A binder for this site on a CBS domain-containing protein from Myxococcota has to cover small nonpolar side chains, from alanine, valine and leucine, while accommodating the polar and acidic groups among them. Small side chains offer little surface to grip, and polar groups are costly to bury without a partner. All structures and outcomes described here are computed predictions, and none has been measured.

Target sequence: MSESSDTIAEIMSVDLVTVTEEQRLSHVRQLMSEHKIHHVPVVRDGACIGLISSTDLMRVNWGDLYSQTEAVTDALLDTVSIRDAMQEDLRVIHRDTSVVEAARLFADGMYHSLPVVDDDDRLVGMLTTTDLLRYLLRFAPGA

Starting binder: NRAKLRELRLVIYHLQKHARMNYDYALYGARGEKERQSAMRISNRARGAADRTVREYEALAAQQ

Here is the predicted structure of the unmutated complex.
């Protein structure tokens, strides 16, 4: 099979954990912990309207997230709405993007995960550096 | 109930601190009106949450 024709749809994460803007920011922390993920898309009517990272959560409590109990942490997080905490200036990637093209986007280190959308801009997956590394390991010979 | 009262005291302390830090940021650190308004919203929410947590503390303490 030609490796240059592989698309990110074939390697992306599709069992998505998402939130809506009406939910609590402490719920995002709980989802990140429970699912061992570092980015959670915010959705409205199937579209990705924002992304929350673990770095965004750390910014809310001025970097003290790890030094506090969960009760304190969650109380502080809930002073900020999901809408105010999320990154709205999204970079997304289309499901039919080649793995090689996606790898180039990640290679400069600016992105660790990106929402994957279809032709209707609906969220259909997440692409992570881990997904790309797993792909590379399957086809690593020939470098 | 002593553990819960201690937890509530910690929550109150940190919410009040968070409110002050965001208030100061809005006045002295913010770089534009949107950032200033965002910090003020956070400060006000933290103060409200602190006030509610104080009432919860007082209600629980009165149940002795």
């Amino acid at each position: 099979m030609s490796e240059s024709s592989d698309t990110i749809a074939e390697i992306m994460s599709v069992d998505l954990v998402t939130v809506t803007e009406e939910q609590r920011l402490s719920h995002v922390r709980q989802l990140m912990s429970e699912h061992k993920i570092h980015h959670v898309p915010v959705v409205r009517d199937g579209a990705c309207i924002g992304l929350i990272s673990s770095t965004d959560l750390m910014r809310v409590n001025w970097g003290d997230l790890y030094s506090q109990t969960e009760a304190v942490t969650d109380a502080l997080l809930d002073t900020v709405s999901i809408r105010d905490a999320m990154q709205e200036d999204l970079r997304v990637i289309h499901r039919d993007t080649s793995v090689v093209e996606a790898a180039r986007l990640f290679a400069d280190g600016m992105y660790h995960s990106l929402p994957v959308v279809d032709d209707d801009d609906r969220l259909v997956g997440m692409l992570t550096t881990t997904d790309l590394l797993r792909y590379l390991l399957r086809f690593a010979p020939g470098a | 109930n002593r553990a819960k009262l201690r937890e509530l005291r910690l929550v109150i302390y940190h919410l009040q601190k968070h409110a002050r830090m965001n208030y100061d940021y809005a006045l002295y650190g913010a770089r534009g009106e949107k950032e200033r308004q965002s910090a003020m919203r956070i400060s006000n929410r933290a103060r409200g949450a602190a006030d509610r947590t104080v009432r919860e503390y007082e209600a629980l303490a009165a149940q002795q």

The binder is a 64-residue minibinder that meets the target with two helices. On the first, Glu7, Val11, His14, Leu15 and His18 follow the target from Gln68 to Thr79, while Met21 and Tyr25 rest against target Trp62. On the second, Arg41, Ile42 and Arg45 cover target Thr79, Val80 and Asp84. Each variant is made from and compared with the reference, the best design so far.

## Variant 1: position 41

With asparagine in place of Arg41, computed binding is essentially unchanged. The arginine forms a salt bridge with target Asp84, whereas the shorter, neutral asparagine finds no lasting partner. That bridge appears to contribute little, perhaps because water competes for both charges. The starting design remains the reference.

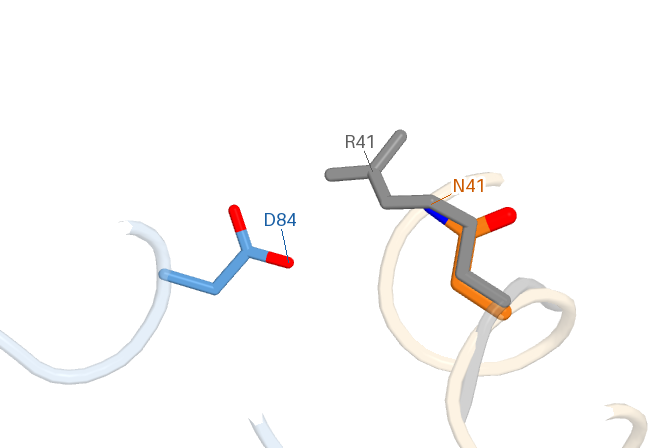
Asparagine (orange) in place of Arg41 (gray), with target Asp84 (blue). Each close-up shows one of several predicted models, with close polar atoms joined by dashes; the description keeps to bonds found in a majority of the models.

## Variant 2: position 42

Methionine in place of Ile42 is predicted to diminish binding and is not kept. Contact with target Val80 disappears, binder His18 lets go of target Thr79, and binder Arg45 loses its hydrogen bond to that residue's backbone. The branched isoleucine may steady neighbouring contacts in a way that flexible methionine cannot.

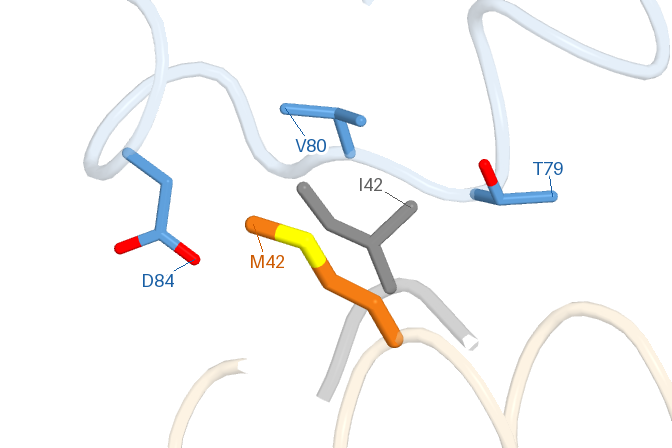
Methionine in place of Ile42, with target Thr79, Val80 and Asp84.

## Variant 3: position 16

Arginine in place of Gln16 is superior by the score and becomes part of the reference. Neither side chain holds a contact with the target, and binder Tyr25 even comes away from target Trp62, so the contacts do not explain the gain. A longer-range attraction to the acidic target is one possibility.

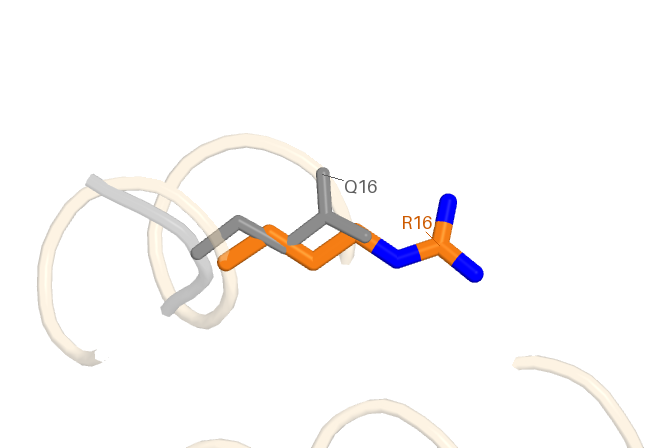
Arginine in place of Gln16, with no target residue near enough to show.

## Variant 4: position 42

With lysine in place of Ile42, computed binding goes down sharply. Lysine still lies against target Val80, and binder Ala46 gains contact with target Thr79, but binder Arg45 loses its hydrogen bond to the Thr79 backbone. A flexible, charged chain probably suits this nonpolar spot poorly. Isoleucine stays.

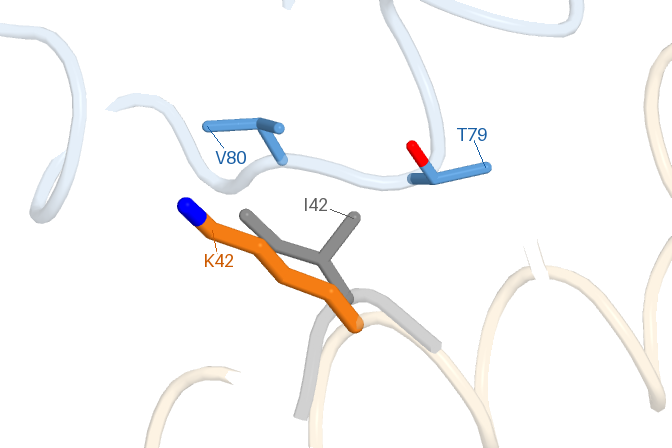
Lysine in place of Ile42, with target Thr79 and Val80.

## Variant 5: positions 10, 16, 17 and 22

This variant has serine in place of Leu10, glutamine in place of Arg16, glutamate in place of Lys17 and histidine in place of Asn22. It is inferior by the score and is set aside. His22 gains a hydrogen bond and packing with target Trp62, position 10 still only grazes target Val72, and positions 16 and 17 remain free. Undoing the favourable Arg16 plausibly contributes, as may the overall drop in positive charge.

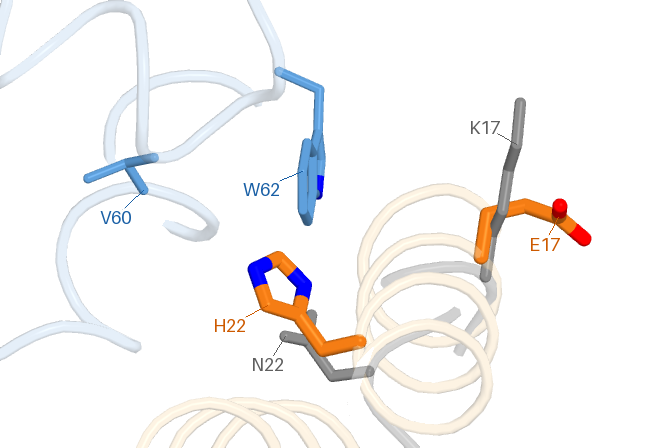
Histidine in place of Asn22 and glutamate in place of Lys17, with target Val60 and Trp62.

## Variant 6: positions 22, 41, 42 and 46

With leucine in place of Asn22, aspartate in place of Arg41, valine in place of Ile42 and isoleucine in place of Ala46, the modelled interface deteriorates severely. The binder cannot be placed reliably, so its new contacts are unknown. Aspartate could repel target Asp84, and valine offers target Val80 less surface, but neither effect is isolated. The reference stands.

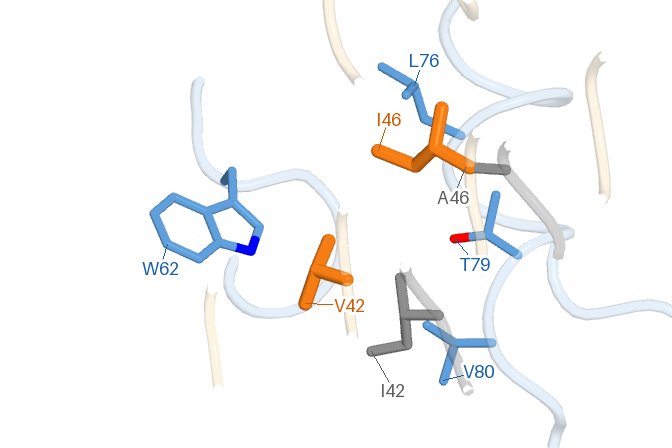
Valine in place of Ile42 and isoleucine in place of Ala46, with target Trp62, Leu76, Thr79 and Val80.

## Variant 7: position 45

Tyrosine in place of Arg45 sends computed binding down and is dropped. The ring lies against target Asp78 and Thr79, but the hydrogen bond to the Thr79 backbone is gone. The added packing apparently fails to make up for that polar link.

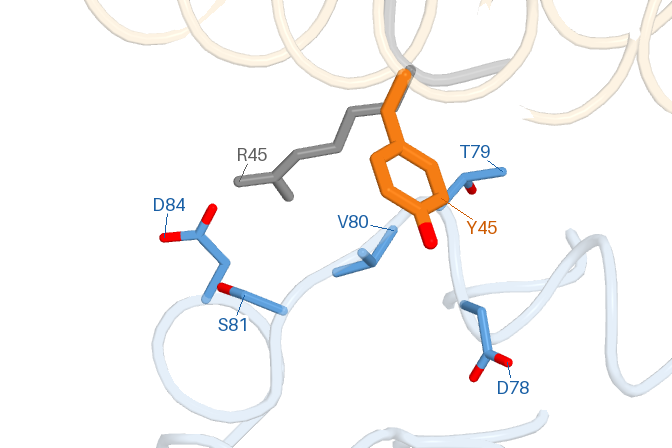
Tyrosine in place of Arg45, with target Asp78, Thr79, Val80, Ser81 and Asp84.

## Variant 8: positions 14, 18, 42 and 45

Tyrosine in place of His14, alanine in place of His18, aspartate in place of Ile42 and tyrosine in place of Arg45 are together predicted to diminish binding greatly. No dependable binding arrangement emerges. The original residues supply hydrogen bonds to target Gln68 and Thr79 and cover target Val72, Leu76 and Val80, so both helices probably lose support. None of the four is kept.

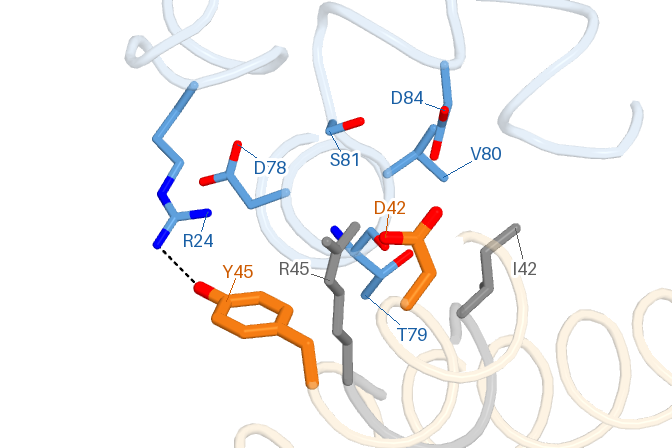
Tyrosine in place of Arg45 and aspartate in place of Ile42, with target Arg24, Asp78, Thr79, Val80 and Asp84.

## Variant 9: positions 7, 10, 11 and 45

Here the binder carries arginine in place of Glu7, histidine in place of Leu10, leucine in place of Val11 and lysine in place of Arg45. It is far inferior by the score and is discarded. In the reference, the first three positions face target Ala71 or Val72, and the fourth bonds to target Thr79. The variant's position on the target is too uncertain to reveal which change matters.

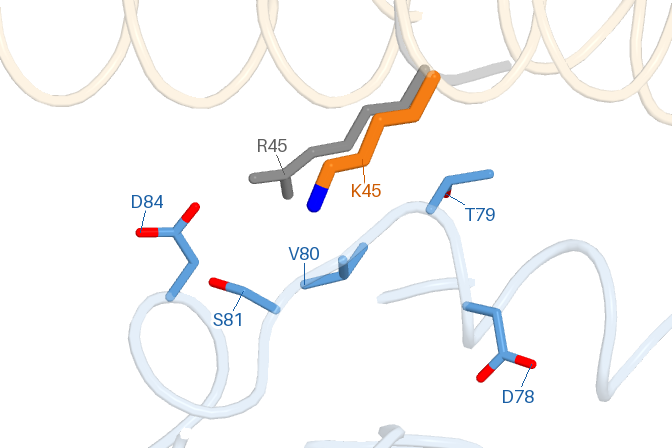
Lysine in place of Arg45, with target Asp78, Thr79, Val80, Ser81 and Asp84.

## Variant 10: positions 7, 11, 21 and 42

With methionine in place of Glu7, tryptophan in place of both Val11 and Met21, and histidine in place of Ile42, computed binding goes down steeply. The model gives no trustworthy placement. Tryptophan may be too bulky where valine meets target Ala71 and Val72, and histidine may match target Val80 poorly, though both are conjectures. The reference is unchanged.

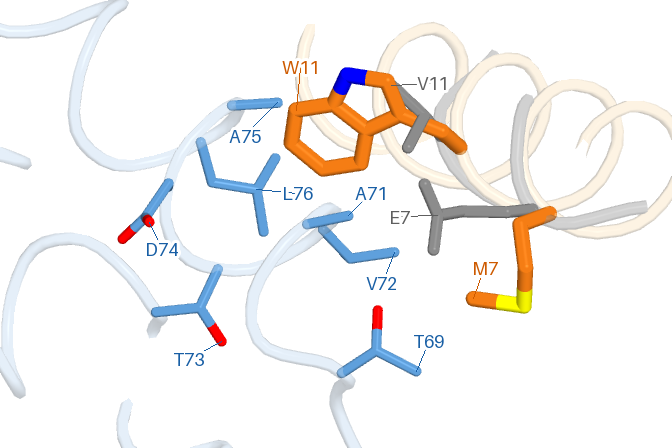
Tryptophan in place of Val11 and methionine in place of Glu7, overlaid on the reference pose, with target Ala71, Val72, Ala75 and their neighbours.

## Variant 11: positions 7, 11, 41 and 46

The substitutions are isoleucine in place of Glu7, methionine in place of Val11, valine in place of Arg41 and serine in place of Ala46. The modelled interface deteriorates badly, and the set is rejected. The new contacts cannot be assigned with confidence. Losing the bridge to target Asp84 is tolerated in variant 1, which casts suspicion on the changes facing target Ala71, Val72 and Thr79, although valine could also weaken the second helix.

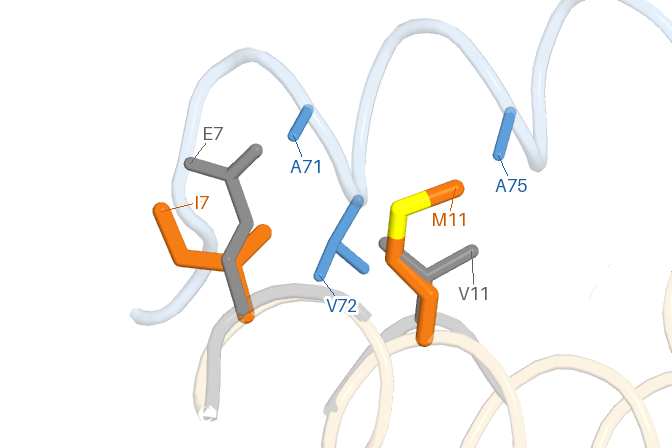
Methionine in place of Val11 and isoleucine in place of Glu7, overlaid on the reference pose, with target Ala71, Val72 and Ala75.

## Variant 12: position 15

Valine in place of Leu15 is predicted to diminish binding by a wide margin. Leucine sits against target Ala75, while valine only brushes Ala75 and Leu76; a new contact between binder Ala46 and target Thr79 does not compensate. Because alanine projects so little, the binder probably has to supply the reach. Leucine, which also favours helices more than valine does, is retained.

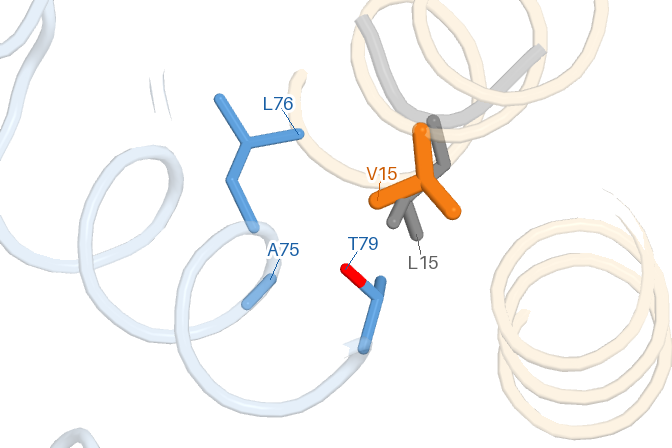
Valine in place of Leu15, with target Ala75, Leu76 and Thr79.

## Variant 13: position 47

Lysine in place of Arg47 leaves computed binding about level. Neither residue engages the target and the charge is conserved, which fits the result. Binder Tyr25 regains contact with target Trp62 without evident benefit, and the reference keeps arginine.

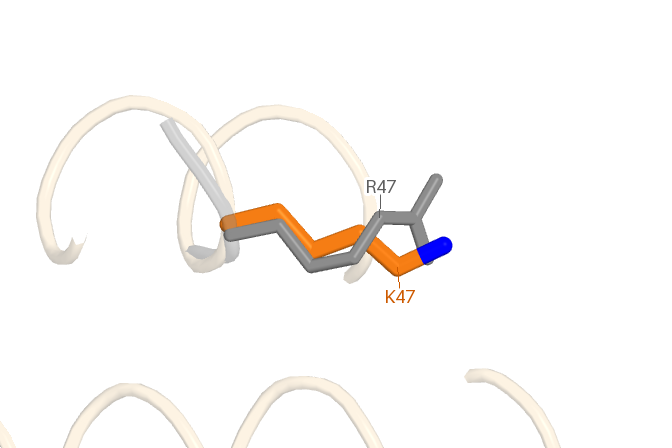
Lysine in place of Arg47, with no target residue close enough to draw.

## Variant 14: position 38

With lysine in place of Ser38, the modelled interface improves, giving a new reference. Serine makes no lasting contact, but lysine lies against target Asp84 and hydrogen bonds to its backbone. Binder Ala46 also settles against target Thr79. The longer side chain seems to extend the second helix's hold, and its charge suits an acidic neighbour, although no salt bridge from it is seen.

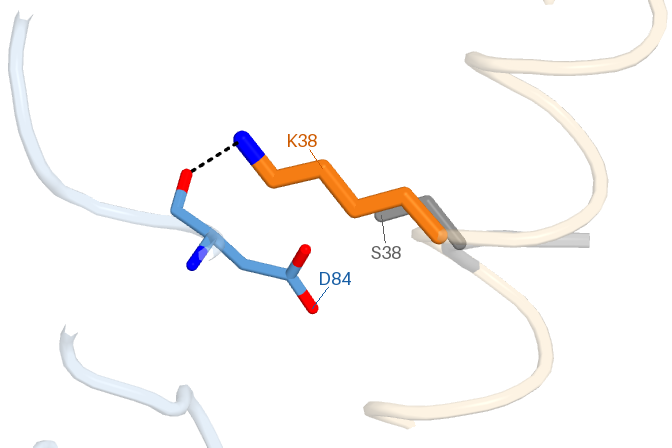
Lysine in place of Ser38, with target Asp84.

## Variant 15: position 11

Leucine in place of Val11 is inferior by the score, so valine stays. Valine touches both Ala71 and Val72 of the target, whereas leucine keeps only Val72. Shape appears to count for more here than added nonpolar bulk.

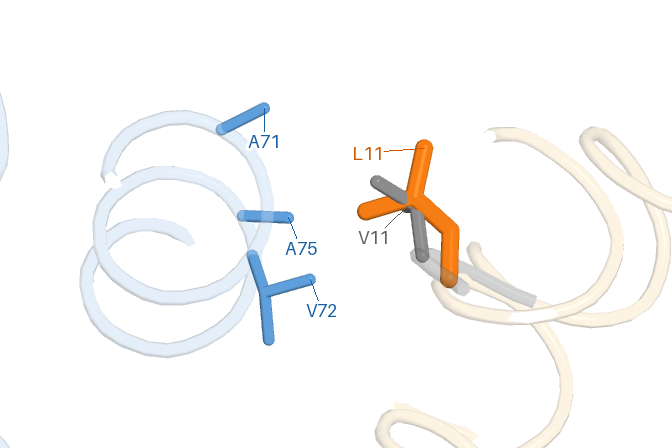
Leucine in place of Val11, with target Ala71, Val72 and Ala75.

## Variant 16: position 22

With alanine in place of Asn22, computed binding goes down. Alanine rests against target Trp62, which asparagine only skims, and binder His18 gains a hydrogen bond to target Asn61 and packing with Asn61 and Trp62. These added contacts leave the loss unexplained. The reference keeps asparagine.

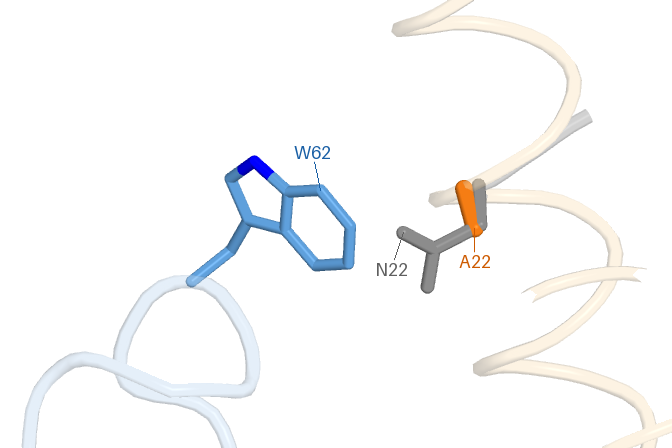
Alanine in place of Asn22, with target Trp62.

## Variant 17: positions 18, 25, 38 and 45

Arginine in place of His18, lysine in place of Tyr25, leucine in place of Lys38 and serine in place of Arg45 are together predicted to boost binding, and all four enter the reference. Arg18 keeps histidine's contacts with target Leu76 and Thr79, and adds hydrogen bonds to target Asn61 and the backbones of Val60 and Leu76. Binder His14 also gains contact with Leu76.

Ser45 preserves the hydrogen bond to the target's Thr79 backbone but gives up a salt bridge to Asp84. Leu38 touches Asp84 without lysine's hydrogen bond, and Lys25 lacks the contact that tyrosine makes with target Trp62 in the preceding reference. Arginine's reach and multiple hydrogen-bond donors make position 18 a plausible source of the gain, but no variant tests it alone.

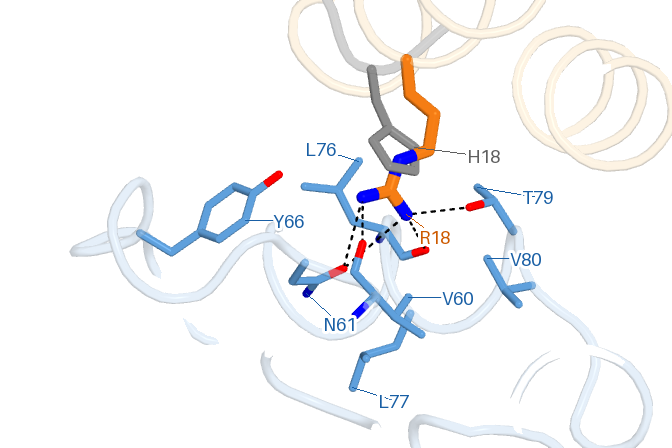
Arginine in place of His18, with target Val60, Asn61, Leu76, Thr79 and their neighbours.

## The resulting design

The best design overall is variant 17: NRAKLRELRLVIYHLRKRARMNYDKALYGARGEKERQLAMRISNSARGAADRTVREYEALAAQQ

It differs from the start by Arg16, Arg18, Lys25, Leu38 and Ser45. It is far superior to the start by the score, and its interface is modelled with confidence.

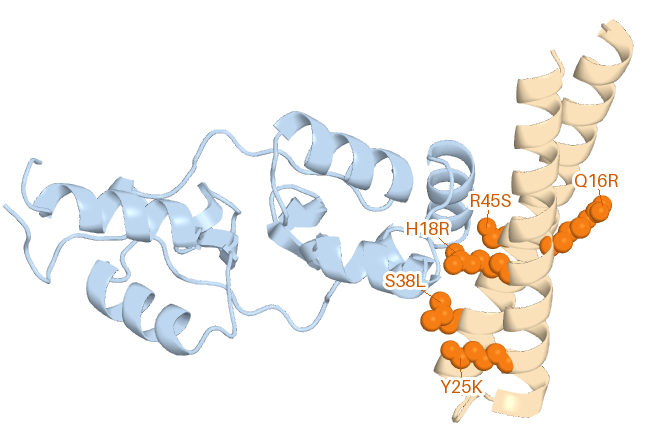
The final complex, with the target pale blue, the binder pale orange and the side chains that differ from the start as orange spheres.

## What the target wants

The predictions favour closely fitted nonpolar side chains: compact Val11 against target Ala71 and Val72, longer Leu15 reaching target Ala75, and branched Ile42 on target Val80. Around these, they favour hydrogen-bond donors. Arginine at 18 reaches the target's Asn61, Thr79 and nearby backbone, while arginine or serine at 45 bonds to the Thr79 backbone. Position 38 seems best long enough to meet target Asp84, and arginine at 16 helps without direct contact. Arg18, Lys25, Leu38 and Ser45 are supported only as a set.

The predictions argue against enlarging position 11, shortening 15, putting flexible or charged residues at 42, or trading the hydrogen bond at 45 for an aromatic ring. The salt bridge from Arg41 appears dispensable, and added contact with target Trp62 is no guide to better computed binding.